Client: The target is a PEP-CTERM protein-sorting domain-containing protein from Burkholderiales: MIRKTLLGLALLAAYGVHAATVTYDLSGTIEGGLLAGQTVSGQFSFDDANLDASTLELPLQSLNFSFAGSSFNLAGAAQGWPPTVSFNAGQLVGLNAYFETSSSGTPREVSLFDGLGIDTPYLTYVQGMDSSTATLSFAAAVPEPETYALMLAGLGLVGWMARRRKA

The starting binder is this nanobody: QVQLQESGGGLVQPGGSLRLSCAASGLTAKYYSTSWYRQAPGKERELVATTYNFVDPPQYADSVKGRFTISRDNAKNTVSLQMNSLKPEDTAVYYCNLRTGEDDEVYYYWGQGTQVTVSS

Folding the sequences together gives this model.
Amino acid sequence: MIRKTLLGLALLAAYGVHAATVTYDLSGTIEGGLLAGQTVSGQFSFDDANLDASTLELPLQSLNFSFAGSSFNLAGAAQGWPPTVSFNAGQLVGLNAYFETSSSGTPREVSLFDGLGIDTPYLTYVQGMDSSTATLSFAAAVPEPETYALMLAGLGLVGWMARRRKA
Amino acid sequence: QVQLQESGGGLVQPGGSLRLSCAASGLTAKYYSTSWYRQAPGKERELVATTYNFVDPPQYADSVKGRFTISRDNAKNTVSLQMNSLKPEDTAVYYCNLRTGEDDEVYYYWGQGTQVTVSS
């Protein structure tokens, strides 16, 4: 009884950590303009619990990316255009987000588009009279080793405490 | 409440043209996109073209690039899809879709669809 219960809790905890929220890295390089060669990098996450083959978009749970000394997140997205991740037949194809800034020294407009083609998600920016694009790539983020260690330590503690209650 | 009214479908020969229209009423959002989707019998619905009221240019599926043109008339709240050089594989029910946000939520509105048939 206790061993089966502890095994069930361990399986649920492990799957629960990965079953609802998925995180992706995003990356790209600005292809032209005054910012050519600048690296775009960041992460986003979403809840995949209701993802199926007919899903078109899901809201983002988190979005953080940067390029050219500027950072962007969900709170900065244009009101009325909620950031989303898009899918085709259950496969991630890109992001949708739009940012307008009034602050000096940042790109004035930044857009993320999933592209209508399967393989061409991109970022565009406008800053004064300068504009360009970066093709975006996405990779599922690998959980940090510290996170796995804390999970395993927590499961070990639960198992140790359960054995002490019997003892 | 946003409502969408589609029109312009019909029967046409290969190489012919049709112009679809989508009229929106009740639209008050600051940012929105209007898309055309299509669904052929026995296939999943697919995105054809998208236009945004706040950025350029429109986007197109590869299968229709150079043949279809999406355009917007903001004074009439209408979006049109000009379809040229039609092929039998363009046969489908075409749906107008409007995506908008309010209070950090995404809303979708769909028309009832209009049939396009390309047959010799």
């Amino acid at each position: 009884m206790i061993r089966k219960t502890l095994l069930g809790l361990a399986l649920l905890a492990a799957y629960g950590v990965h079953a609802a929220t998925v995180t992706y890295d995003l990356s790209g390089t600005i292809e032209g303009g005054l910012l050519a060669g600048q690296t775009v990098s960041g992460q986003f996450s979403f809840d995949d619990a209701n993802l199926d083959a007919s899903t078109l978009e899901l809201p983002l749970q988190s979005l953080n990316f940067s390029f050219a000394g500027s950072s962007f997140n969900l709170a900065g997205a244009a009101q009325g255009w909620p950031p989303t991740v898009s899918f085709n037949a259950g496969q991630l194809v890109g992001l949708n987000a739009y940012f307008e800034t009034s602050s000096s020294g940042t790109p004035r407009e930044v857009s993320l588009f999933d592209g209508l083609g399967i393989d061409t998600p991109y970022l565009t920016y406008v800053q004064g009279m300068d504009s360009s694009t970066a093709t975006l790539s996405f990779a599922a983020a690998v959980p940090e080793p510290e996170t796995y260690a804390l999970m395993l330590a927590g499961l070990g503690l639960v198992g140790w405490m359960a054995r002490r209650r019997k003892a | 409440q946003v409502q969408l009214q589609e029109s312009g479908g019909g029967l046409v020969q290969p190489g012919g043209s049709l112009r679809l229209s989508c009229a929106a009423s009740g639209l008050t959002a600051k940012y929105y996109s209007t898309s055309w989707y299509r669904q052929a019998p026995g296939k999943e619905r697919e995105l054809v073209a998208t236009t945004y009221n706040f950025v350029d240019p429109p986007q197109y599926a590869d299968s229709v690039k150079g043949r279809f043109t999406i355009s917007r008339d903001n004074a009439k709240n209408t979006v049109s899809l000009q379809m040229n050089s039609l092929k039998p594989e363009d046969t489908a029910v075409y749906y107008c879709n409007l995506r908008t946000g309010e209070d950090d939520e995404v809303y979708y509105y769909w028309g009832q669809g209009t049939q396009v048939t390309v047959s010799s």

Consultant: Every structure and binding verdict here is a computed prediction, not a measurement.

Client: Numbering each chain sequentially, is the nanobody with Gly101 to Ser a stronger or weaker binder?

Consultant: Stronger, by prediction, so it becomes the parent sequence. This CDR3 position still hydrogen-bonds to the backbone of target Gly80 and now also rests against target Pro82. That added fit may outweigh the contacts lost by binder Ser33 and Arg99.

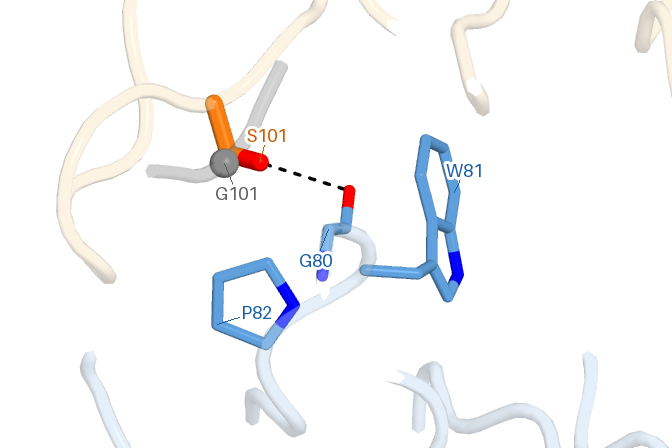
Gly101 to Ser beside target Gly80, Trp81 and Pro82, with the old residue gray, the new orange and the target blue. Each close-up shows one of several predicted models, with close polar atoms joined by dashes; some don't hold up in repeat predictions, and the text doesn't count them.

Client: Do Lys30 to Tyr, Phe54 to Tyr and Gln59 to Trp together weaken the interaction?

Consultant: Yes, the predicted interaction is far weaker. In the parent sequence, binder Phe54 lies against target Trp81 and Tyr98, while the other two only graze the target. The candidate has no reliable pose, and no single mutation can be blamed.

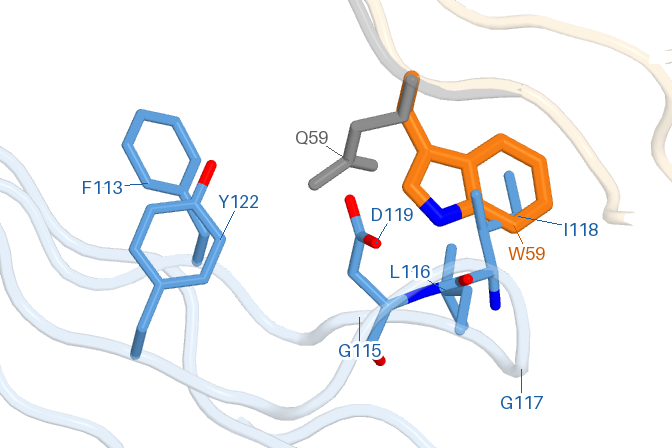
Gln59 to Trp, overlaid on the parent's pose, near target Phe113, Leu116 and Tyr122.

Client: Would you label Ser101 to Leu a gain, a loss or neutral?

Consultant: A large predicted loss. Serine fits closely against the target loop at Gly80 and Pro82, where leucine is probably too bulky, though no trustworthy pose shows a clash.

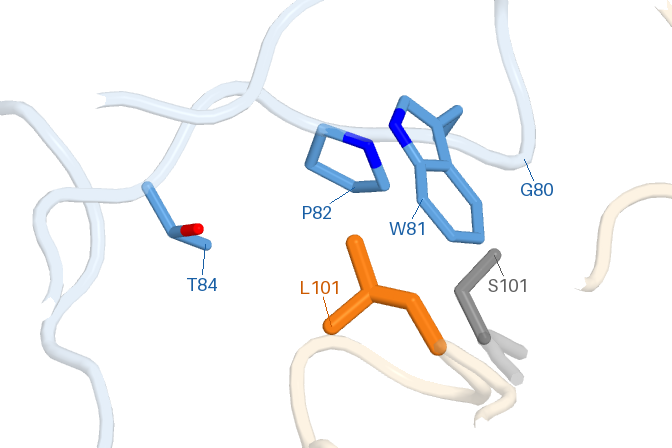
Ser101 to Leu beside target Gly80, Trp81, Pro82 and Thr84.

Client: I only have budget for improvements. Does combining Tyr31 to Gln, Phe54 to Glu and Tyr108 to His qualify?

Consultant: It doesn't; modelled binding falls sharply, and the pose is uncertain. Binder Tyr31 and Phe54 normally cover target Trp81 and Tyr98, while binder Tyr108 hydrogen-bonds to target Glu57. More polar replacements plausibly suit that aromatic patch poorly, but their effects can't be separated.

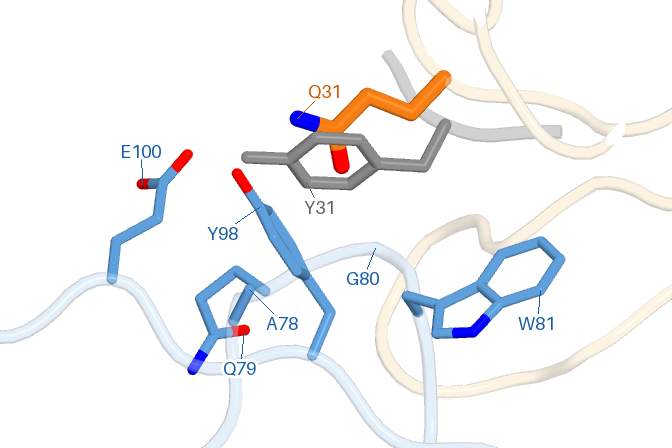
Tyr31 to Gln, overlaid on the parent's pose, near target Trp81, Tyr98 and Glu100.

Client: Tell me whether Tyr107 to Val gains or loses affinity.

Consultant: It gains predicted affinity and joins the parent sequence. Neither residue at this CDR3 position steadily touches the target, so the effect seems indirect. Binder Lys30 gains a salt bridge to target Glu100, and binder Ser101 trades its hydrogen bond to target Gly80 for packing.

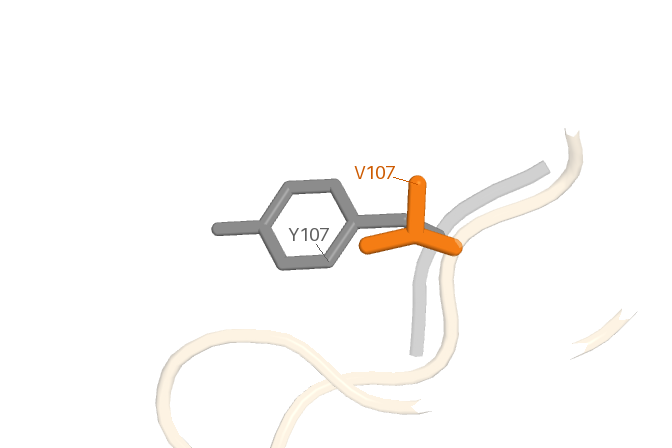
Tyr107 to Val, with no target residue close enough to draw.

Client: Do Tyr52 to Arg, Arg99 to Val and Tyr108 to Trp help or hurt?

Consultant: They hurt badly in the prediction, leaving no dependable pose. Binder Tyr52 normally meets target Trp81 and Phe113, while target Glu57 takes a salt bridge from binder Arg99 and a hydrogen bond from binder Tyr108. Removing that ring, charge and hydroxyl could all contribute.

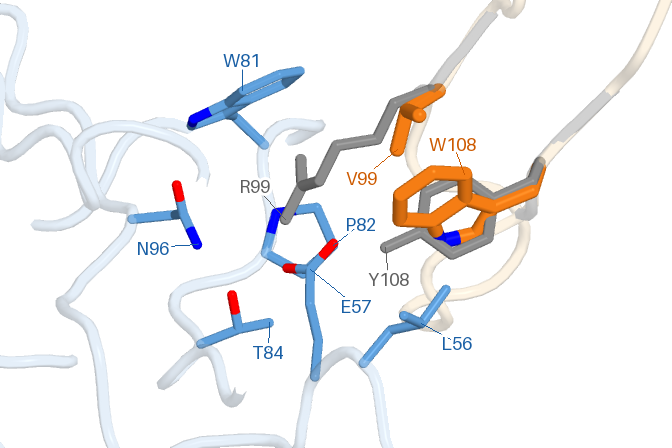
Tyr108 to Trp and Arg99 to Val, overlaid on the parent's pose, near target Leu56, Glu57 and Trp81.

Client: Is the Thr100 to Gly candidate stronger or weaker than the parent sequence?

Consultant: Far weaker, as modelled, with no convincing pose. This threonine has no steady target contact, so contacts don't explain it. Glycine may loosen CDR3 between binder Arg99 and Ser101, which both touch the target.

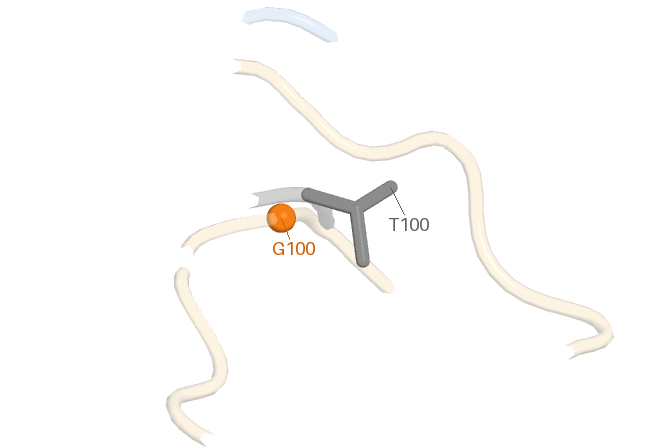
Thr100 to Gly, with no target residue within drawing range.

Client: Does combining Tyr31 to Phe, Phe54 to Tyr and Arg99 to Tyr weaken binding?

Consultant: Yes, computed binding weakens greatly. The candidate can't be placed reliably, but it lacks the hydroxyl that binder Tyr31 offers target Glu100 and the charge that binder Arg99 offers target Glu57. Either might matter, as might the new hydroxyl at binder position 54.

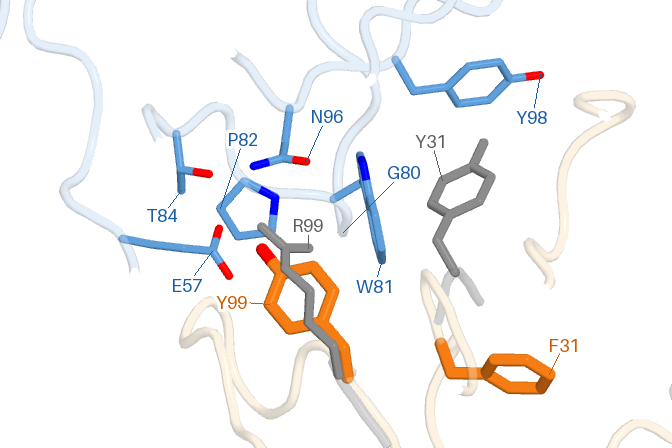
Tyr31 to Phe and Arg99 to Tyr, overlaid on the parent's pose, near target Glu57, Trp81 and Tyr98.

Client: Gain, loss or neutral for Tyr31 to Trp, Phe54 to Pro and Ser101 to Pro?

Consultant: A heavy predicted loss, with the pose unresolved. The original residues all contact the target loop spanning Gly80 to Pro82. Prolines could distort the binder's loops and tryptophan could crowd the site, but neither explanation is isolated.

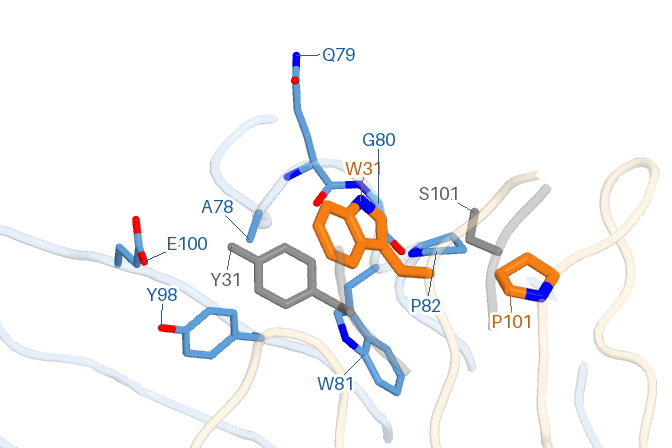
Tyr31 to Trp and Ser101 to Pro around target Gly80, Trp81, Pro82 and Tyr98.

Client: Does Pro57 to His earn a place in my budget?

Consultant: It doesn't; predicted binding is flat, so the parent sequence stands. Proline has no steady contact, whereas histidine reaches from CDR2 to target Phe113 and Tyr122, hydrogen-bonding to the latter. The cost of burying a polar ring may offset those contacts.

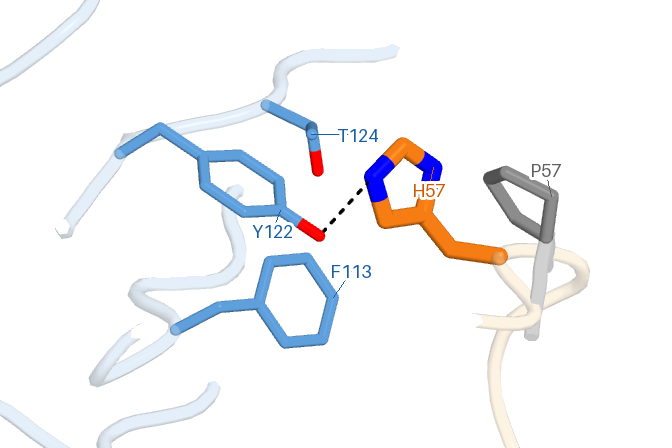
Pro57 to His beside target Phe113, Tyr122 and Thr124.

Client: Does Ser33 to Leu gain or lose affinity?

Consultant: It loses predicted affinity. The CDR1 serine just brushes target Trp81, while leucine reaches target Leu116. That hydrophobic contact doesn't explain a loss; perhaps the bulk disturbs neighbouring side chains.

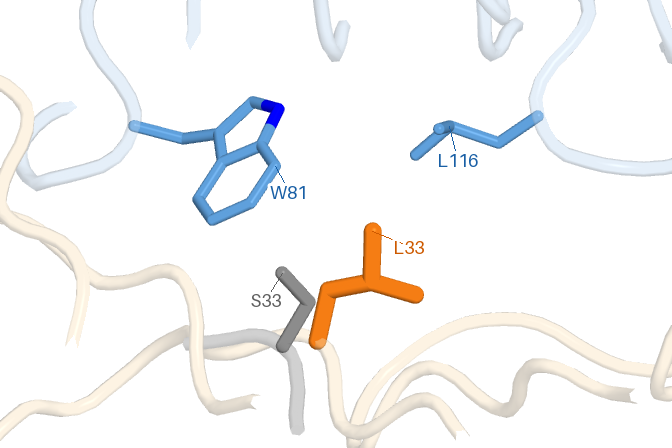
Ser33 to Leu with target Trp81 and Leu116.

Client: Do Asn53 to Ser, Pro57 to His and Pro58 to Thr help or hurt?

Consultant: They help in the prediction, and all three enter the parent sequence. Only binder His57 among them steadily touches the target, again at Phe113 and Tyr122, while binder Val55 and Val106 lose contact with target Phe113 and Pro82, respectively. Since histidine alone is neutral, one or both companions seem to matter, perhaps by adjusting CDR2.

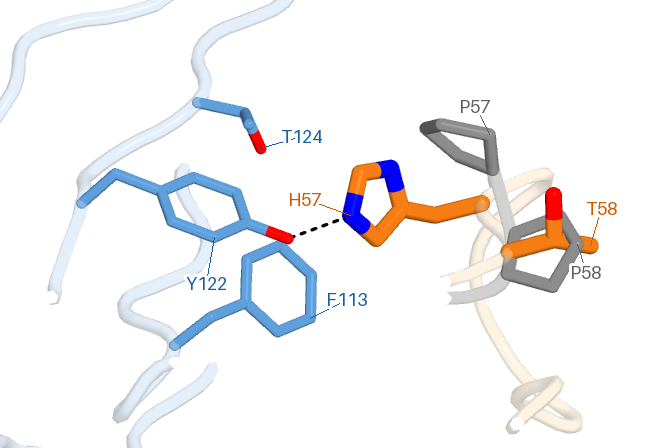
Pro57 to His and Pro58 to Thr near target Phe113, Tyr122 and Thr124.

Client: Does Val55 to His make a stronger or weaker binder?

Consultant: Weaker, by prediction. Histidine gives up valine's contact with target Tyr98 to touch target Phe113 and hydrogen-bond to target Thr124. Binder Gln59 also loses its hydrogen bond to target Tyr122, apparently making this a poor trade.

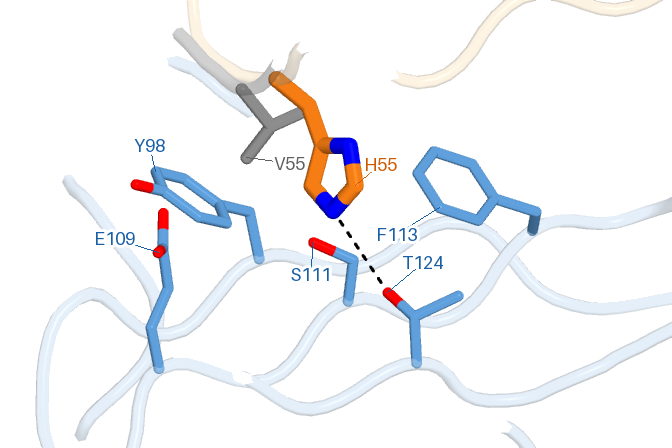
Val55 to His among target Tyr98, Phe113 and Thr124.

Client: Does Phe54 to Leu weaken the interaction?

Consultant: Yes, the modelled interaction weakens. Leucine still meets target Trp81 and Tyr98, even adding a backbone hydrogen bond to the latter. A flat ring probably fits those aromatics better than a branched chain.

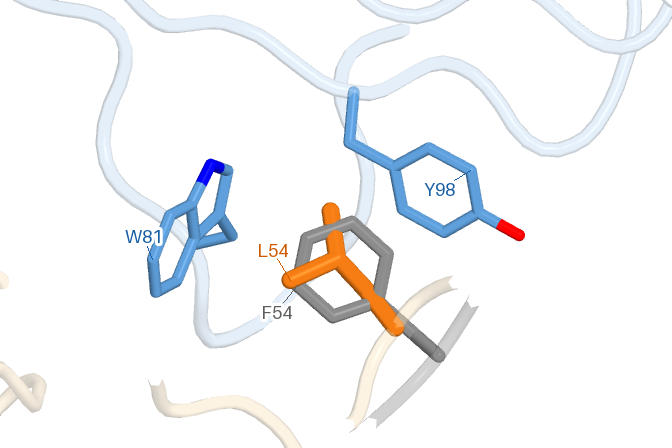
Phe54 to Leu against target Trp81 and Tyr98.

Client: How would you label Val55 to Trp: gain, loss or neutral?

Consultant: A predicted loss. Tryptophan keeps the contact with target Tyr98 and spreads across the target's strands, reaching Glu109, Ser111 and Phe113, among others. Covering polar groups may cost more than the extra packing returns. As with histidine, a ring seems unwelcome here.

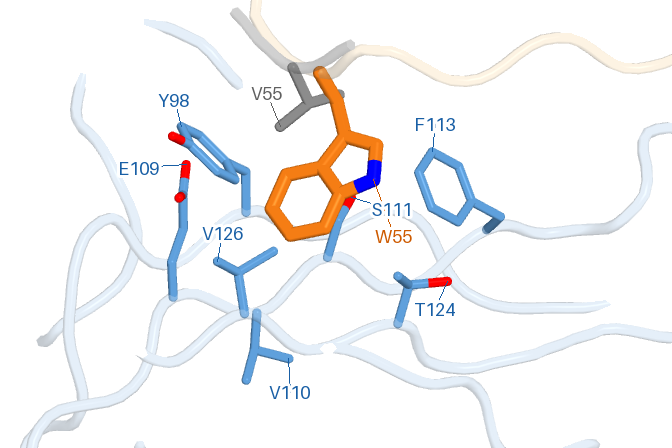
Val55 to Trp with target Tyr98, Glu109, Ser111, Phe113 and their neighbours.

Client: Would Tyr31 to Met qualify for my budget?

Consultant: It wouldn't; expected binding drops steeply. Tyrosine lies along target Ala78 through Trp81, touches target Tyr98 and hydrogen-bonds to target Glu100. Methionine only skims target Trp81, the pose shifts, and binder Lys30 loses its salt bridge. This suggests the tyrosine anchors CDR1.

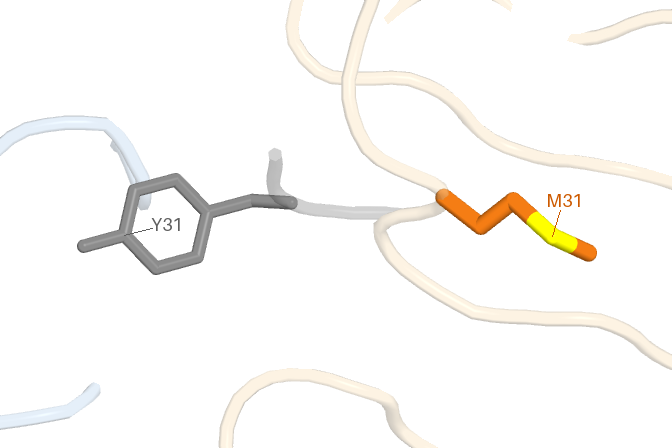
Tyr31 to Met, with the old binder overlaid on the new pose and no target residue close enough to draw.

Client: Tell me whether Tyr52 to Trp gains or loses affinity.

Consultant: Neither; predicted affinity is about unchanged, so tyrosine stays. Tryptophan keeps target Trp81 and Phe113 and adds target Leu116, while binder Gln59 moves from that leucine to target Gly115 and Asp119. Either ring appears to serve.

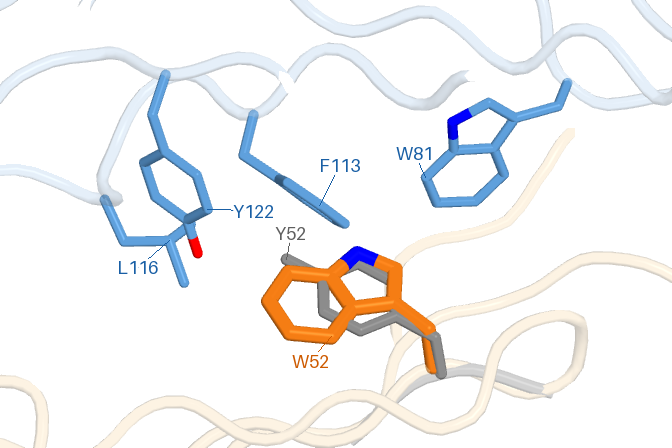
Tyr52 to Trp among target Trp81, Phe113, Leu116 and Tyr122.

Client: Do Lys30 to Arg, Val55 to Ile and Ser101 to Gly help or hurt?

Consultant: Neither, as modelled, so they aren't kept. Arginine preserves the salt bridge to target Glu100. Isoleucine leaves target Tyr98 and grazes target Ser111 and Phe113, while glycine swaps serine's packing for a backbone hydrogen bond to target Gly80. Opposing effects could be cancelling.

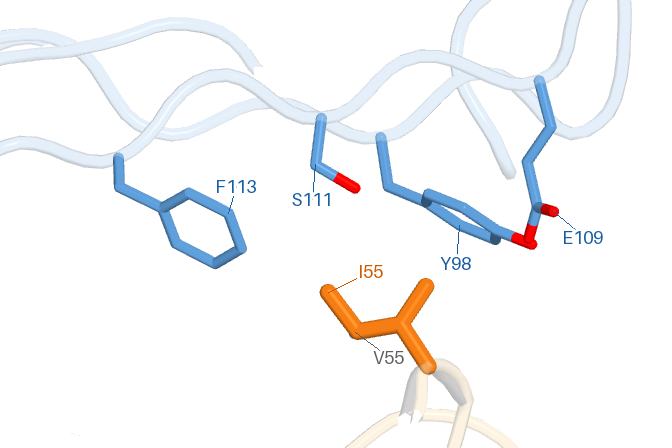
Val55 to Ile near target Tyr98, Glu109, Ser111 and Phe113.

Client: Which candidate is best overall?

Consultant: The one carrying Asn53 to Ser, Pro57 to His, Pro58 to Thr, Gly101 to Ser and Tyr107 to Val. It has a confidently modelled interface and is predicted to bind far better than the start: QVQLQESGGGLVQPGGSLRLSCAASGLTAKYYSTSWYRQAPGKERELVATTYSFVDHTQYADSVKGRFTISRDNAKNTVSLQMNSLKPEDTAVYYCNLRTSEDDEVVYYWGQGTQVTVSS

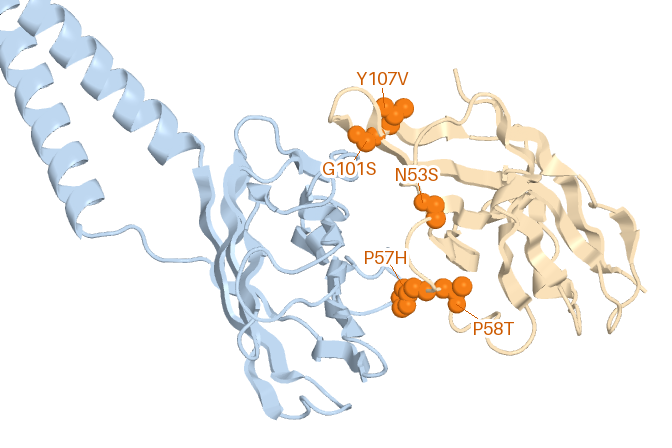
The whole final complex, with the target pale blue, the binder pale orange and side chains that differ from the start as orange spheres.

Client: What does this target want from a binder?

Consultant: The predictions favor aromatics around target Trp81, Tyr98 and Phe113: on the binder, tyrosine at 31, phenylalanine at 54, and tyrosine or tryptophan at 52. They also favor keeping partners for the target's acids, binder Lys30 and Tyr31 for Glu100, and binder Arg99 and Tyr108 for Glu57, though positions 30, 99 and 108 change only in combinations.

Elsewhere on the binder, they favor small serines at 33 and 101, valines at 55 and 107, and His57 accompanied by Ser53 and Thr58. They argue against bulk at 33 or 101, rings at 55, glycine at 100 and losing the ring at 31 or 54. Extra contacts alone don't promise better predicted binding.